Interviewer: The target is a bacterial VRR-NUC domain-containing protein, possibly just one domain of it, and the binder is a nanobody.

Target sequence: MSSTPEGKVKKDIKKLLDEAGFWRAGAKQPDIPVAGSYYMPVQNGMGVIGIPDFVGVAWGGRRFDIEAKAPGEAPTPNQLKRHEEIVAAGGIVLVVDDVSKLAEFFNDHPPNEPWEPPCR

Starting nanobody: QVQLQESGGGLVEAGGSLRLSCLGSGLDSVYNNMGWFRQAPGKEREFVASISKLGLNTNYADSVKGRFTISRDNAKNTVYLQMSSLKPEDTAVYYCAGIDEDGEEVWGQGTQVTVSS

In silico complex, binder last:
Amino acid sequence: MSSTPEGKVKKDIKKLLDEAGFWRAGAKQPDIPVAGSYYMPVQNGMGVIGIPDFVGVAWGGRRFDIEAKAPGEAPTPNQLKRHEEIVAAGGIVLVVDDVSKLAEFFNDHPPNEPWEPPCR
Amino acid sequence: QVQLQESGGGLVEAGGSLRLSCLGSGLDSVYNNMGWFRQAPGKEREFVASISKLGLNTNYADSVKGRFTISRDNAKNTVYLQMSSLKPEDTAVYYCAGIDEDGEEVWGQGTQVTVSS
């Protein structure tokens, strides 16, 4: 249980995802349509270094990843390398140090609707 | 323990309007997702509309798009379905459903909507 600044941002992102109607992997799939799905990779030292904190699917089947950071902090070099790999494969990466910006992003690009982010 | 209670059903003429309400009660009664389903006699239950807790994600069945509007008032633990331009084929029992924080579905008892021609 973390009360670090980054840990608080991560908790806020999870709350926002749940409140926006995302389905968390491992829970029963509901009959009510969901905005998308997500999963939080376990940080136990056995995974790929720099993997984002949230991995999911929304926007009509598009993979997205969210990297939580303490306010004002940037991704590490390993995280940036992973982000480049994900984007090159067609995924979406969001770096979030302020959950209100993520809320505005969902408002501008509703997760339950197909959306094609800029390709370049 | 957690319960959903629909209200606002009744008899209305074709072309009319009706507003359904779904009140959540019990501990932690505000749900992340809530929605409306309906079931006409002899038919399978079908999805009508849904809304996320923050209202950012709304969905509608094609058959009701442009005629029905879902909304919610979290301070009152209530979800609404504003139905306009009602047609006889909208006649059904309307059920409210919600997904709690543990991922469990909860259903109301249903309210009858009858649209006469």

Where is the binding site?

Designer: It spans the target's helical residues D18, E19 and A20, a largely nonpolar loop from P30 to A35, and the region around N107 and N112. Numbering is sequential along each chain, not an antibody scheme. All structures and outcomes here are computed, and none comes from an assay. Each variant is compared with the parent sequence, meaning the best design so far.

Interviewer: What does S50->D do in the nanobody's CDR2, where serine grazes target I32 and P33?

Designer: It ranks lower than the parent sequence, with no reliable binding pose. This nonpolar spot may tolerate little change from serine, and a charge would be costly to bury there.

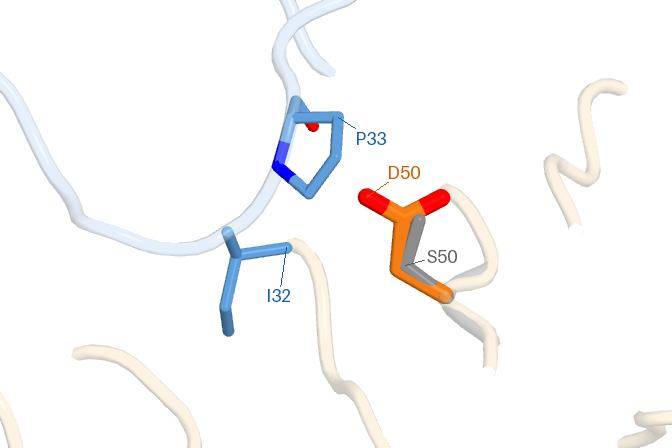
S50->D beside target I32 and P33, with the old side chain gray, the new one orange and target residues blue. These views use one predicted model apiece and draw its polar contacts as dashes; a bond that most other predictions lack is treated as absent in the text.

Interviewer: In CDR1, G35 only brushes target I32. How does G35->N fare?

Designer: It underperforms in silico, and its placement on the target is uncertain. Glycine has no side chain, so it may be leaving room that I32 needs.

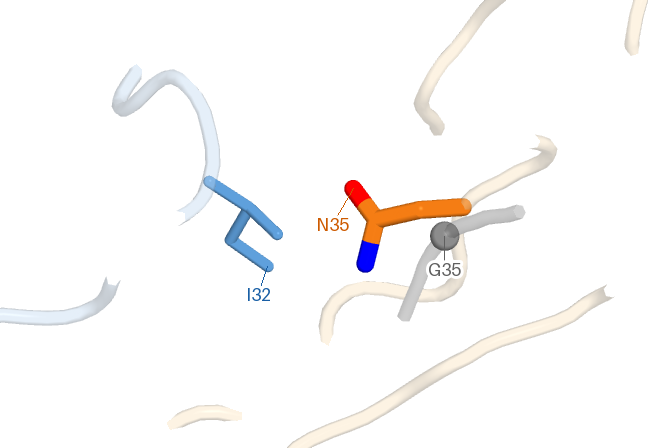
G35->N beside target I32.

Interviewer: What about N33->E + S50->T? Both original residues lightly touch target I32 and P33, and N33, in CDR1, also skims G21.

Designer: The calculation disfavors the pair and finds no convincing pose. Glutamate may suit these nonpolar surroundings poorly, or threonine may crowd them; the effects can't be separated.

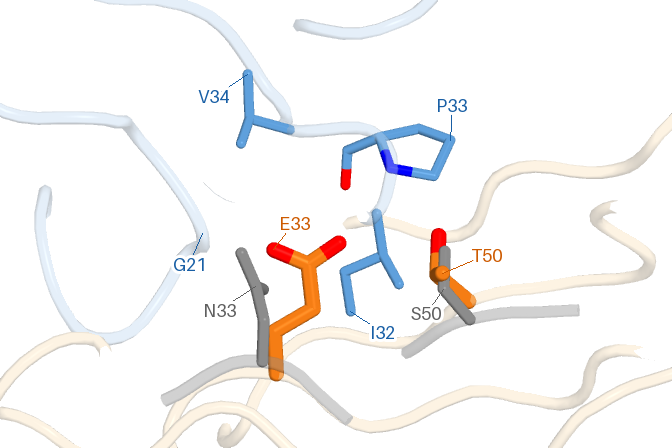
N33->E + S50->T near target G21, I32, P33 and V34.

Interviewer: K53 in CDR2 lies against target E19, forming a salt bridge and a backbone-to-backbone hydrogen bond. What happens with K53->L?

Designer: Predicted affinity is lower, and no dependable complex emerges. Leucine could keep the backbone bond but cannot pair with an acid, which suggests that the lysine's charge matters.

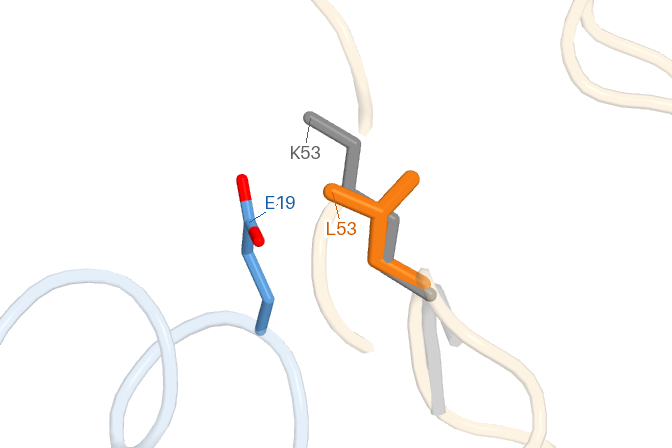
K53->L beside target E19.

Interviewer: And G35->K, at the glycine bordering target I32?

Designer: That is inferior by the score, without a clear pose. Although the target's acidic D31 is nearby, lysine probably meets the same shortage of space as asparagine.

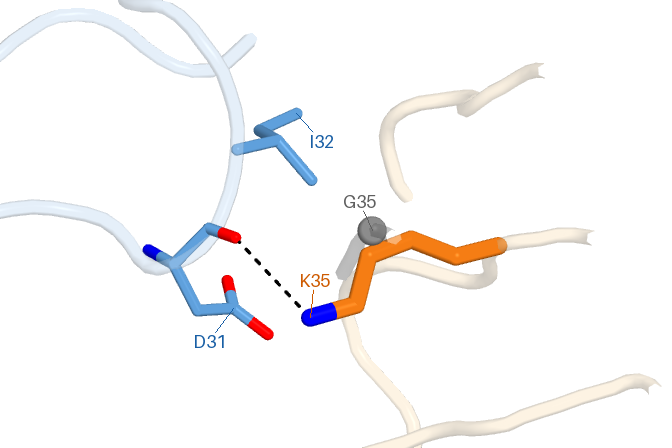
G35->K near target D31 and I32.

Interviewer: Take S50->T + T58->K. S50 skims target I32 and P33, while T58 in CDR2 hydrogen-bonds through its backbone to target N112.

Designer: The variant ranks lower and cannot be placed reliably. Lysine could in principle keep that backbone bond. S50->T now appears in two disfavored variants, which casts suspicion on it without isolating it.

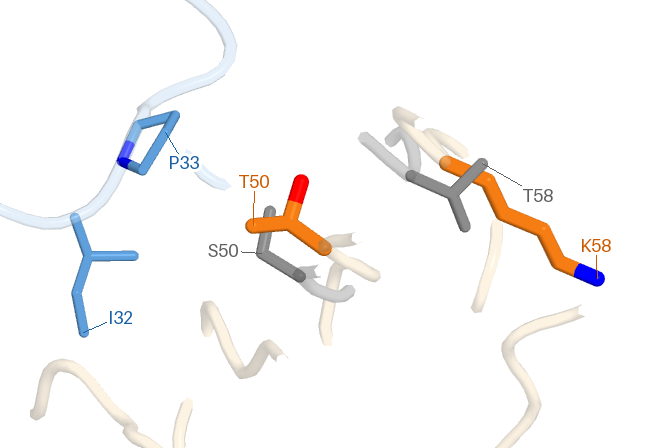
S50->T + T58->K, with target I32 and P33.

Interviewer: How about S50->F + L56->S + I99->L? Besides the serine's light contacts, L56 in CDR2 rests on target N107, and I99 in CDR3 on target P30 and I32.

Designer: Together they underperform in silico, leaving the pose unresolved. Phenylalanine may be too bulky, serine offers less packing surface, and leucine branches differently from isoleucine. Any of these could contribute.

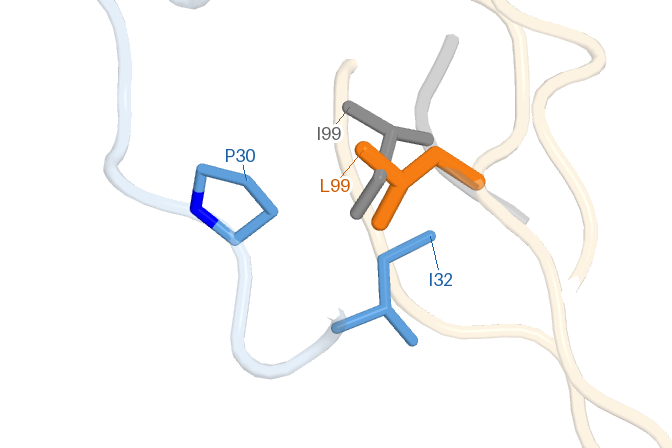
I99->L beside target P30 and I32.

Interviewer: What does I99->V do alone, at that contact with target P30 and I32?

Designer: It ranks about level, so the parent sequence stays. Valine reaches the same target residues, suggesting that isoleucine's extra carbon adds little.

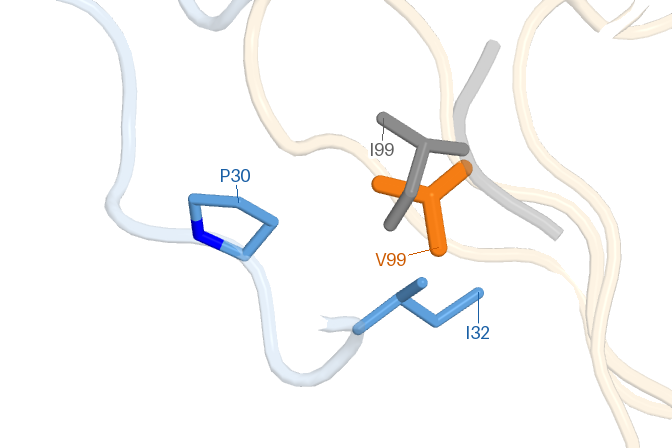
I99->V beside target P30 and I32.

Interviewer: Consider N33->L + L56->V. N33 has glancing contact with target G21, I32 and P33, and L56 leans on target N107.

Designer: This outperforms the parent sequence in silico and replaces it. L33 packs against target I32 and V34, while V56 keeps N107. Nanobody L54 gains target L16 and A20, and N57 hydrogen-bonds to the A20 backbone, though N59 loses its packing on target P33. Leucine plausibly suits the nonpolar loop better than asparagine, but neither substitution can take sole credit.

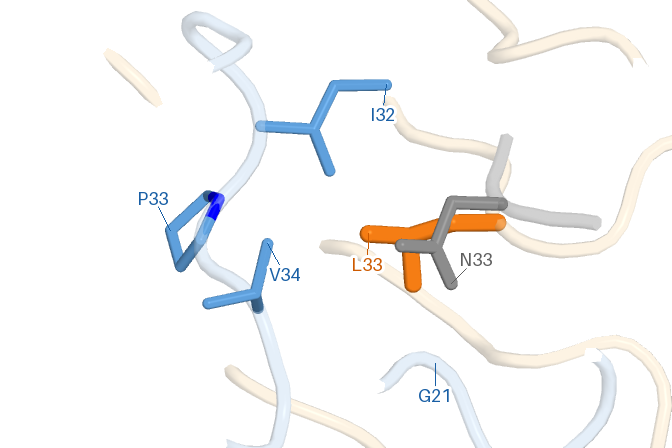
N33->L near target G21, I32, P33 and V34.

Interviewer: What of S50->I + T58->Q + G103->S? S50 grazes target I32 and P33, T58 has its backbone bond to N112, and G103 in CDR3 brushes target W23.

Designer: Predicted affinity is much lower, with no trustworthy pose. Crowding at position 50 or lost flexibility at the glycine could be responsible, but the cause is unresolved.

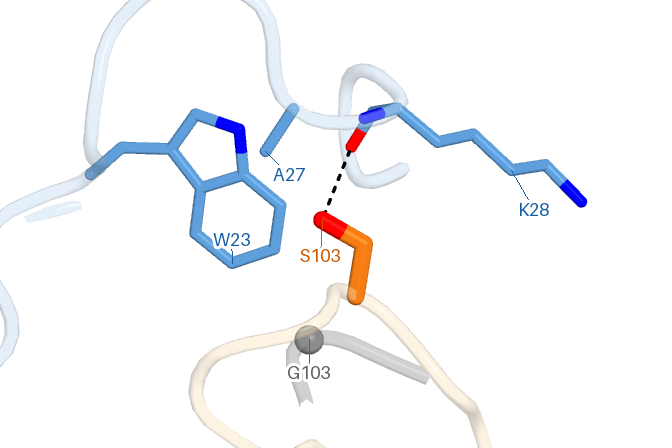
G103->S near target W23, A27 and K28.

Interviewer: In CDR2, N57 hydrogen-bonds to the target's A20 backbone and contacts A35 and N112, while N59 hydrogen-bonds to N112. How does N57->W + N59->H compare?

Designer: It is disfavored by the calculation. W57 lies against target P110 and P111, H59 against P33, and both hydrogen bonds disappear. So do nanobody R45's salt bridge to target D31 and I99's contact with target W23. The new packing apparently fails to make up for these losses.

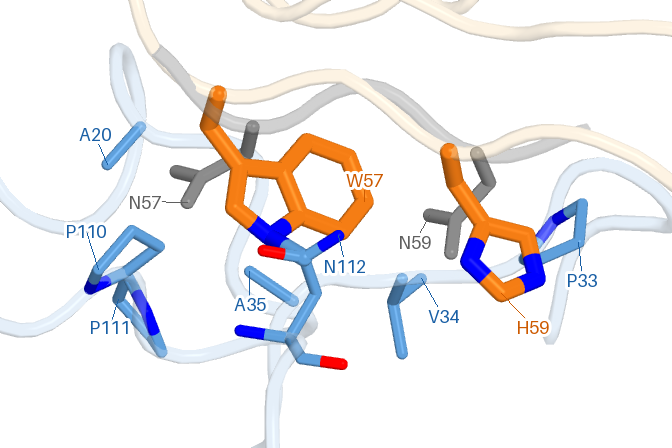
N57->W + N59->H among target A20, P33, V34, A35, P110, P111 and N112.

Interviewer: And L33->F + G35->A + S50->G? L33 sits on target I32 and V34, and the other two barely reach that loop.

Designer: The variant is far inferior by the score and has no settled pose. All three positions border target I32, so reshaping them together may spoil the fit around it.

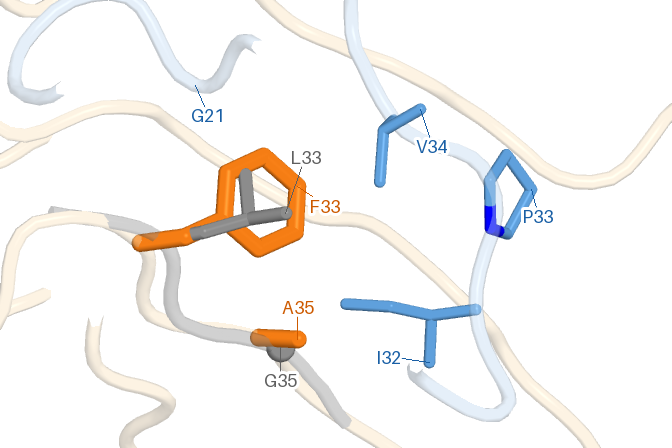
L33->F + G35->A near target G21, I32, P33 and V34.

Interviewer: Now Y31->L + I99->V + E105->Q. Y31 in CDR1 has no lasting target contact, and I99 touches target W23, P30 and I32. E105 in CDR3 contacts target P30 and D31, hydrogen-bonding to the D31 backbone while close to its negative charge.

Designer: This ranks higher and becomes the parent sequence. L31 makes no stable contact either, and V99 keeps the same partners. Q105 retains the D31 packing and hydrogen bond but loses P30. Nanobody E104 gains a salt bridge to target K28 and L33 reaches target W23, while the R45 bridge to D31 goes. Relief of charge repulsion is a plausible reason, especially as I99->V alone makes little difference, but E105->Q is not isolated.

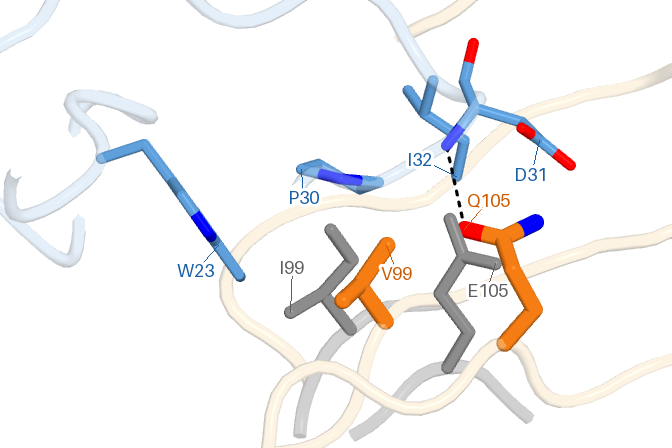
I99->V + E105->Q with target W23, P30, D31 and I32.

Interviewer: N32 in CDR1 rests against the target's acidic D18 and E19. What does N32->K do?

Designer: It underperforms in silico by a wide margin. K32 contacts target D18 and W23 but leaves E19, and nanobody K53 loses its salt bridge to E19, although N59 gains packing on target N112. A longer side chain seems to disturb the arrangement here, despite its complementary charge.

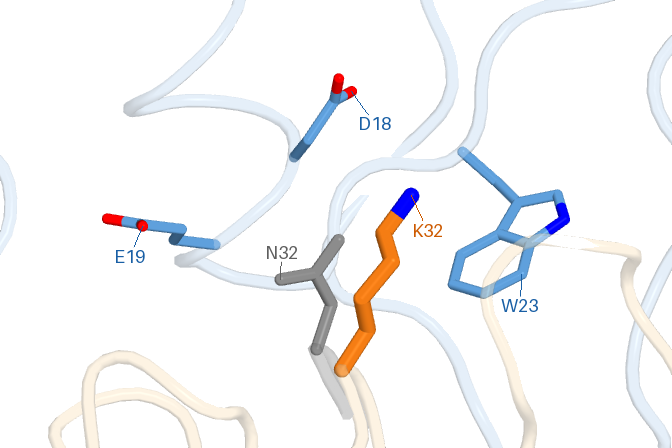
N32->K near target D18, E19 and W23.

Interviewer: How does L33->Y + G35->M + L54->A fare? L33 now touches target G21, W23 and I32, and G35 skims I32. L54 in CDR2 packs against target L16 and A20 and shares a backbone hydrogen bond with E19.

Designer: It ranks far lower, and no credible pose is found. Added bulk by the target loop and reduced packing on the helix could both hurt, though G35->M fits the earlier pattern at that glycine.

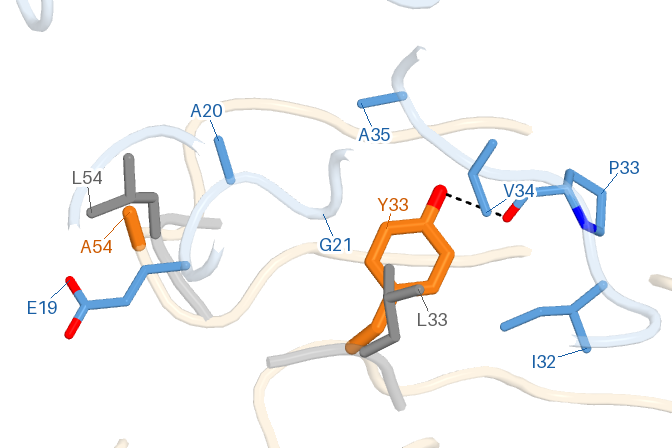
L33->Y + L54->A with target E19, A20, G21, I32, P33, V34 and A35.

Interviewer: What about N57->Y? The asparagine currently hydrogen-bonds to the target's A20 backbone and touches A35 and P111.

Designer: Predicted affinity is higher, and the variant is carried forward. Y57 hydrogen-bonds to the backbone of target P33 and V34 and packs against those residues, A35 and N112. Nanobody V56 also gains target A20 and F106. Tyrosine probably fits because it combines a packing ring with a hydroxyl that can bond to the loop. Tryptophan lacks that hydroxyl, though its variant also changes N59.

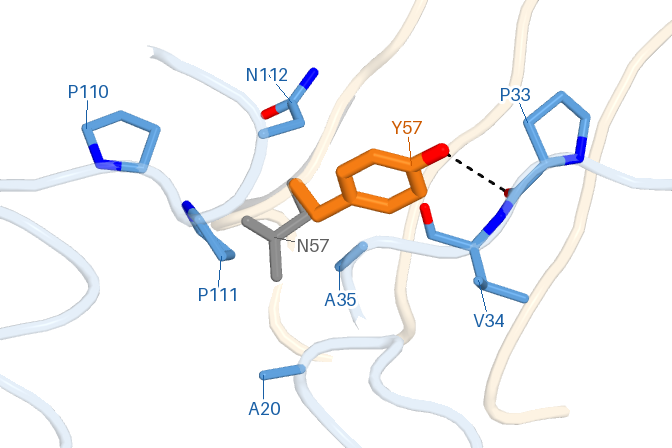
N57->Y among target A20, P33, V34, A35, P110, P111 and N112.

Interviewer: And N32->H, where asparagine meets target D18 and E19?

Designer: It is inferior by the score. Histidine touches the same residues, so the contacts don't explain the drop. Taken with lysine, it hints that the smaller asparagine fits better.

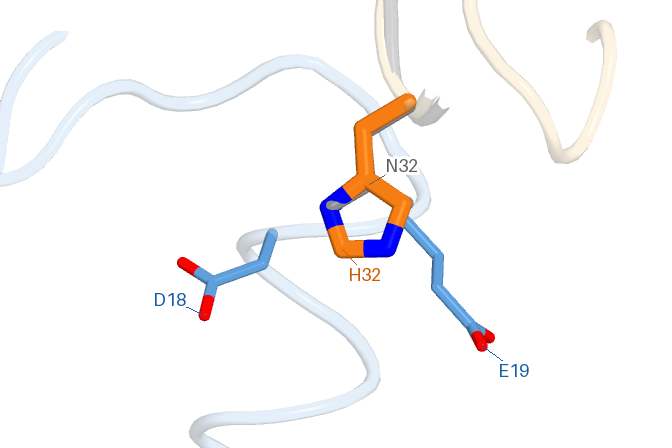
N32->H beside target D18 and E19.

Interviewer: What comes of S52->Q + K53->L + N59->R in CDR2? S52 touches target A20 and hydrogen-bonds to its backbone, K53 has its salt bridge and backbone bond to E19, and N59 grazes target P33 and N112.

Designer: The calculation strongly disfavors it and yields no reliable pose. K53->L already ranks lower alone, and the longer glutamine and arginine may add crowding.

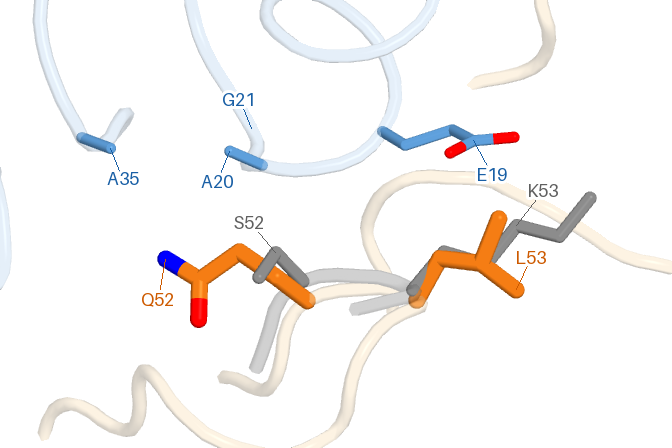
S52->Q + K53->L near target E19, A20, G21 and A35.

Interviewer: Which design comes out best overall?

Designer: The one carrying Y31->L + N33->L + L56->V + N57->Y + I99->V + E105->Q. It ranks far higher than the starting nanobody, and its interface is predicted with confidence.

Final sequence: QVQLQESGGGLVEAGGSLRLSCLGSGLDSVLNLMGWFRQAPGKEREFVASISKLGVYTNYADSVKGRFTISRDNAKNTVYLQMSSLKPEDTAVYYCAGVDEDGEQVWGQGTQVTVSS

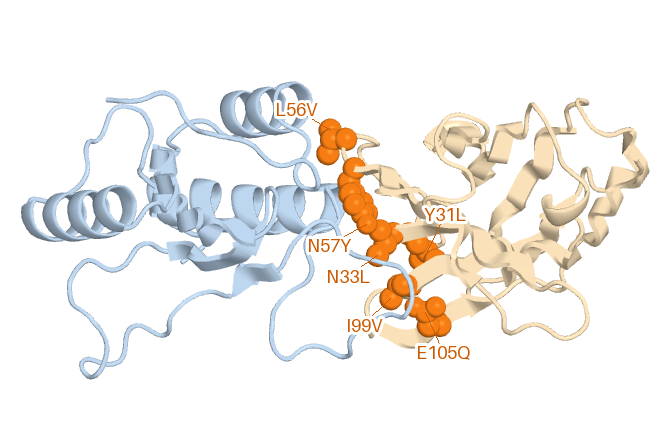
The whole final complex, with the target pale blue, the nanobody pale orange and side chains that differ from the start as orange spheres.

Interviewer: So what does this target want from a binder?

Designer: The predictions favor nonpolar packing around the target's P30 to A35 loop, supplied by nanobody L33, V99 and the framework residues F37 and F47. Y57 adds both a ring and hydrogen bonds to that loop's backbone, and is the one gain traced to a single substitution.

At the target's acidic helix, they favor a compact N32 and a positive K53 paired with E19. S52, L54 and V56 surround target A20, and the T58 backbone holds target N112. In CDR3, the best design places neutral Q105 by target D31 and acidic E104 by target K28.

They argue against any side chain at nanobody position 35, larger residues at 32 and losing the charge at 53. Serine is also the safest choice at 50, and leucine looks safer than an acid or an aromatic at 33, although most of that evidence comes from combined substitutions.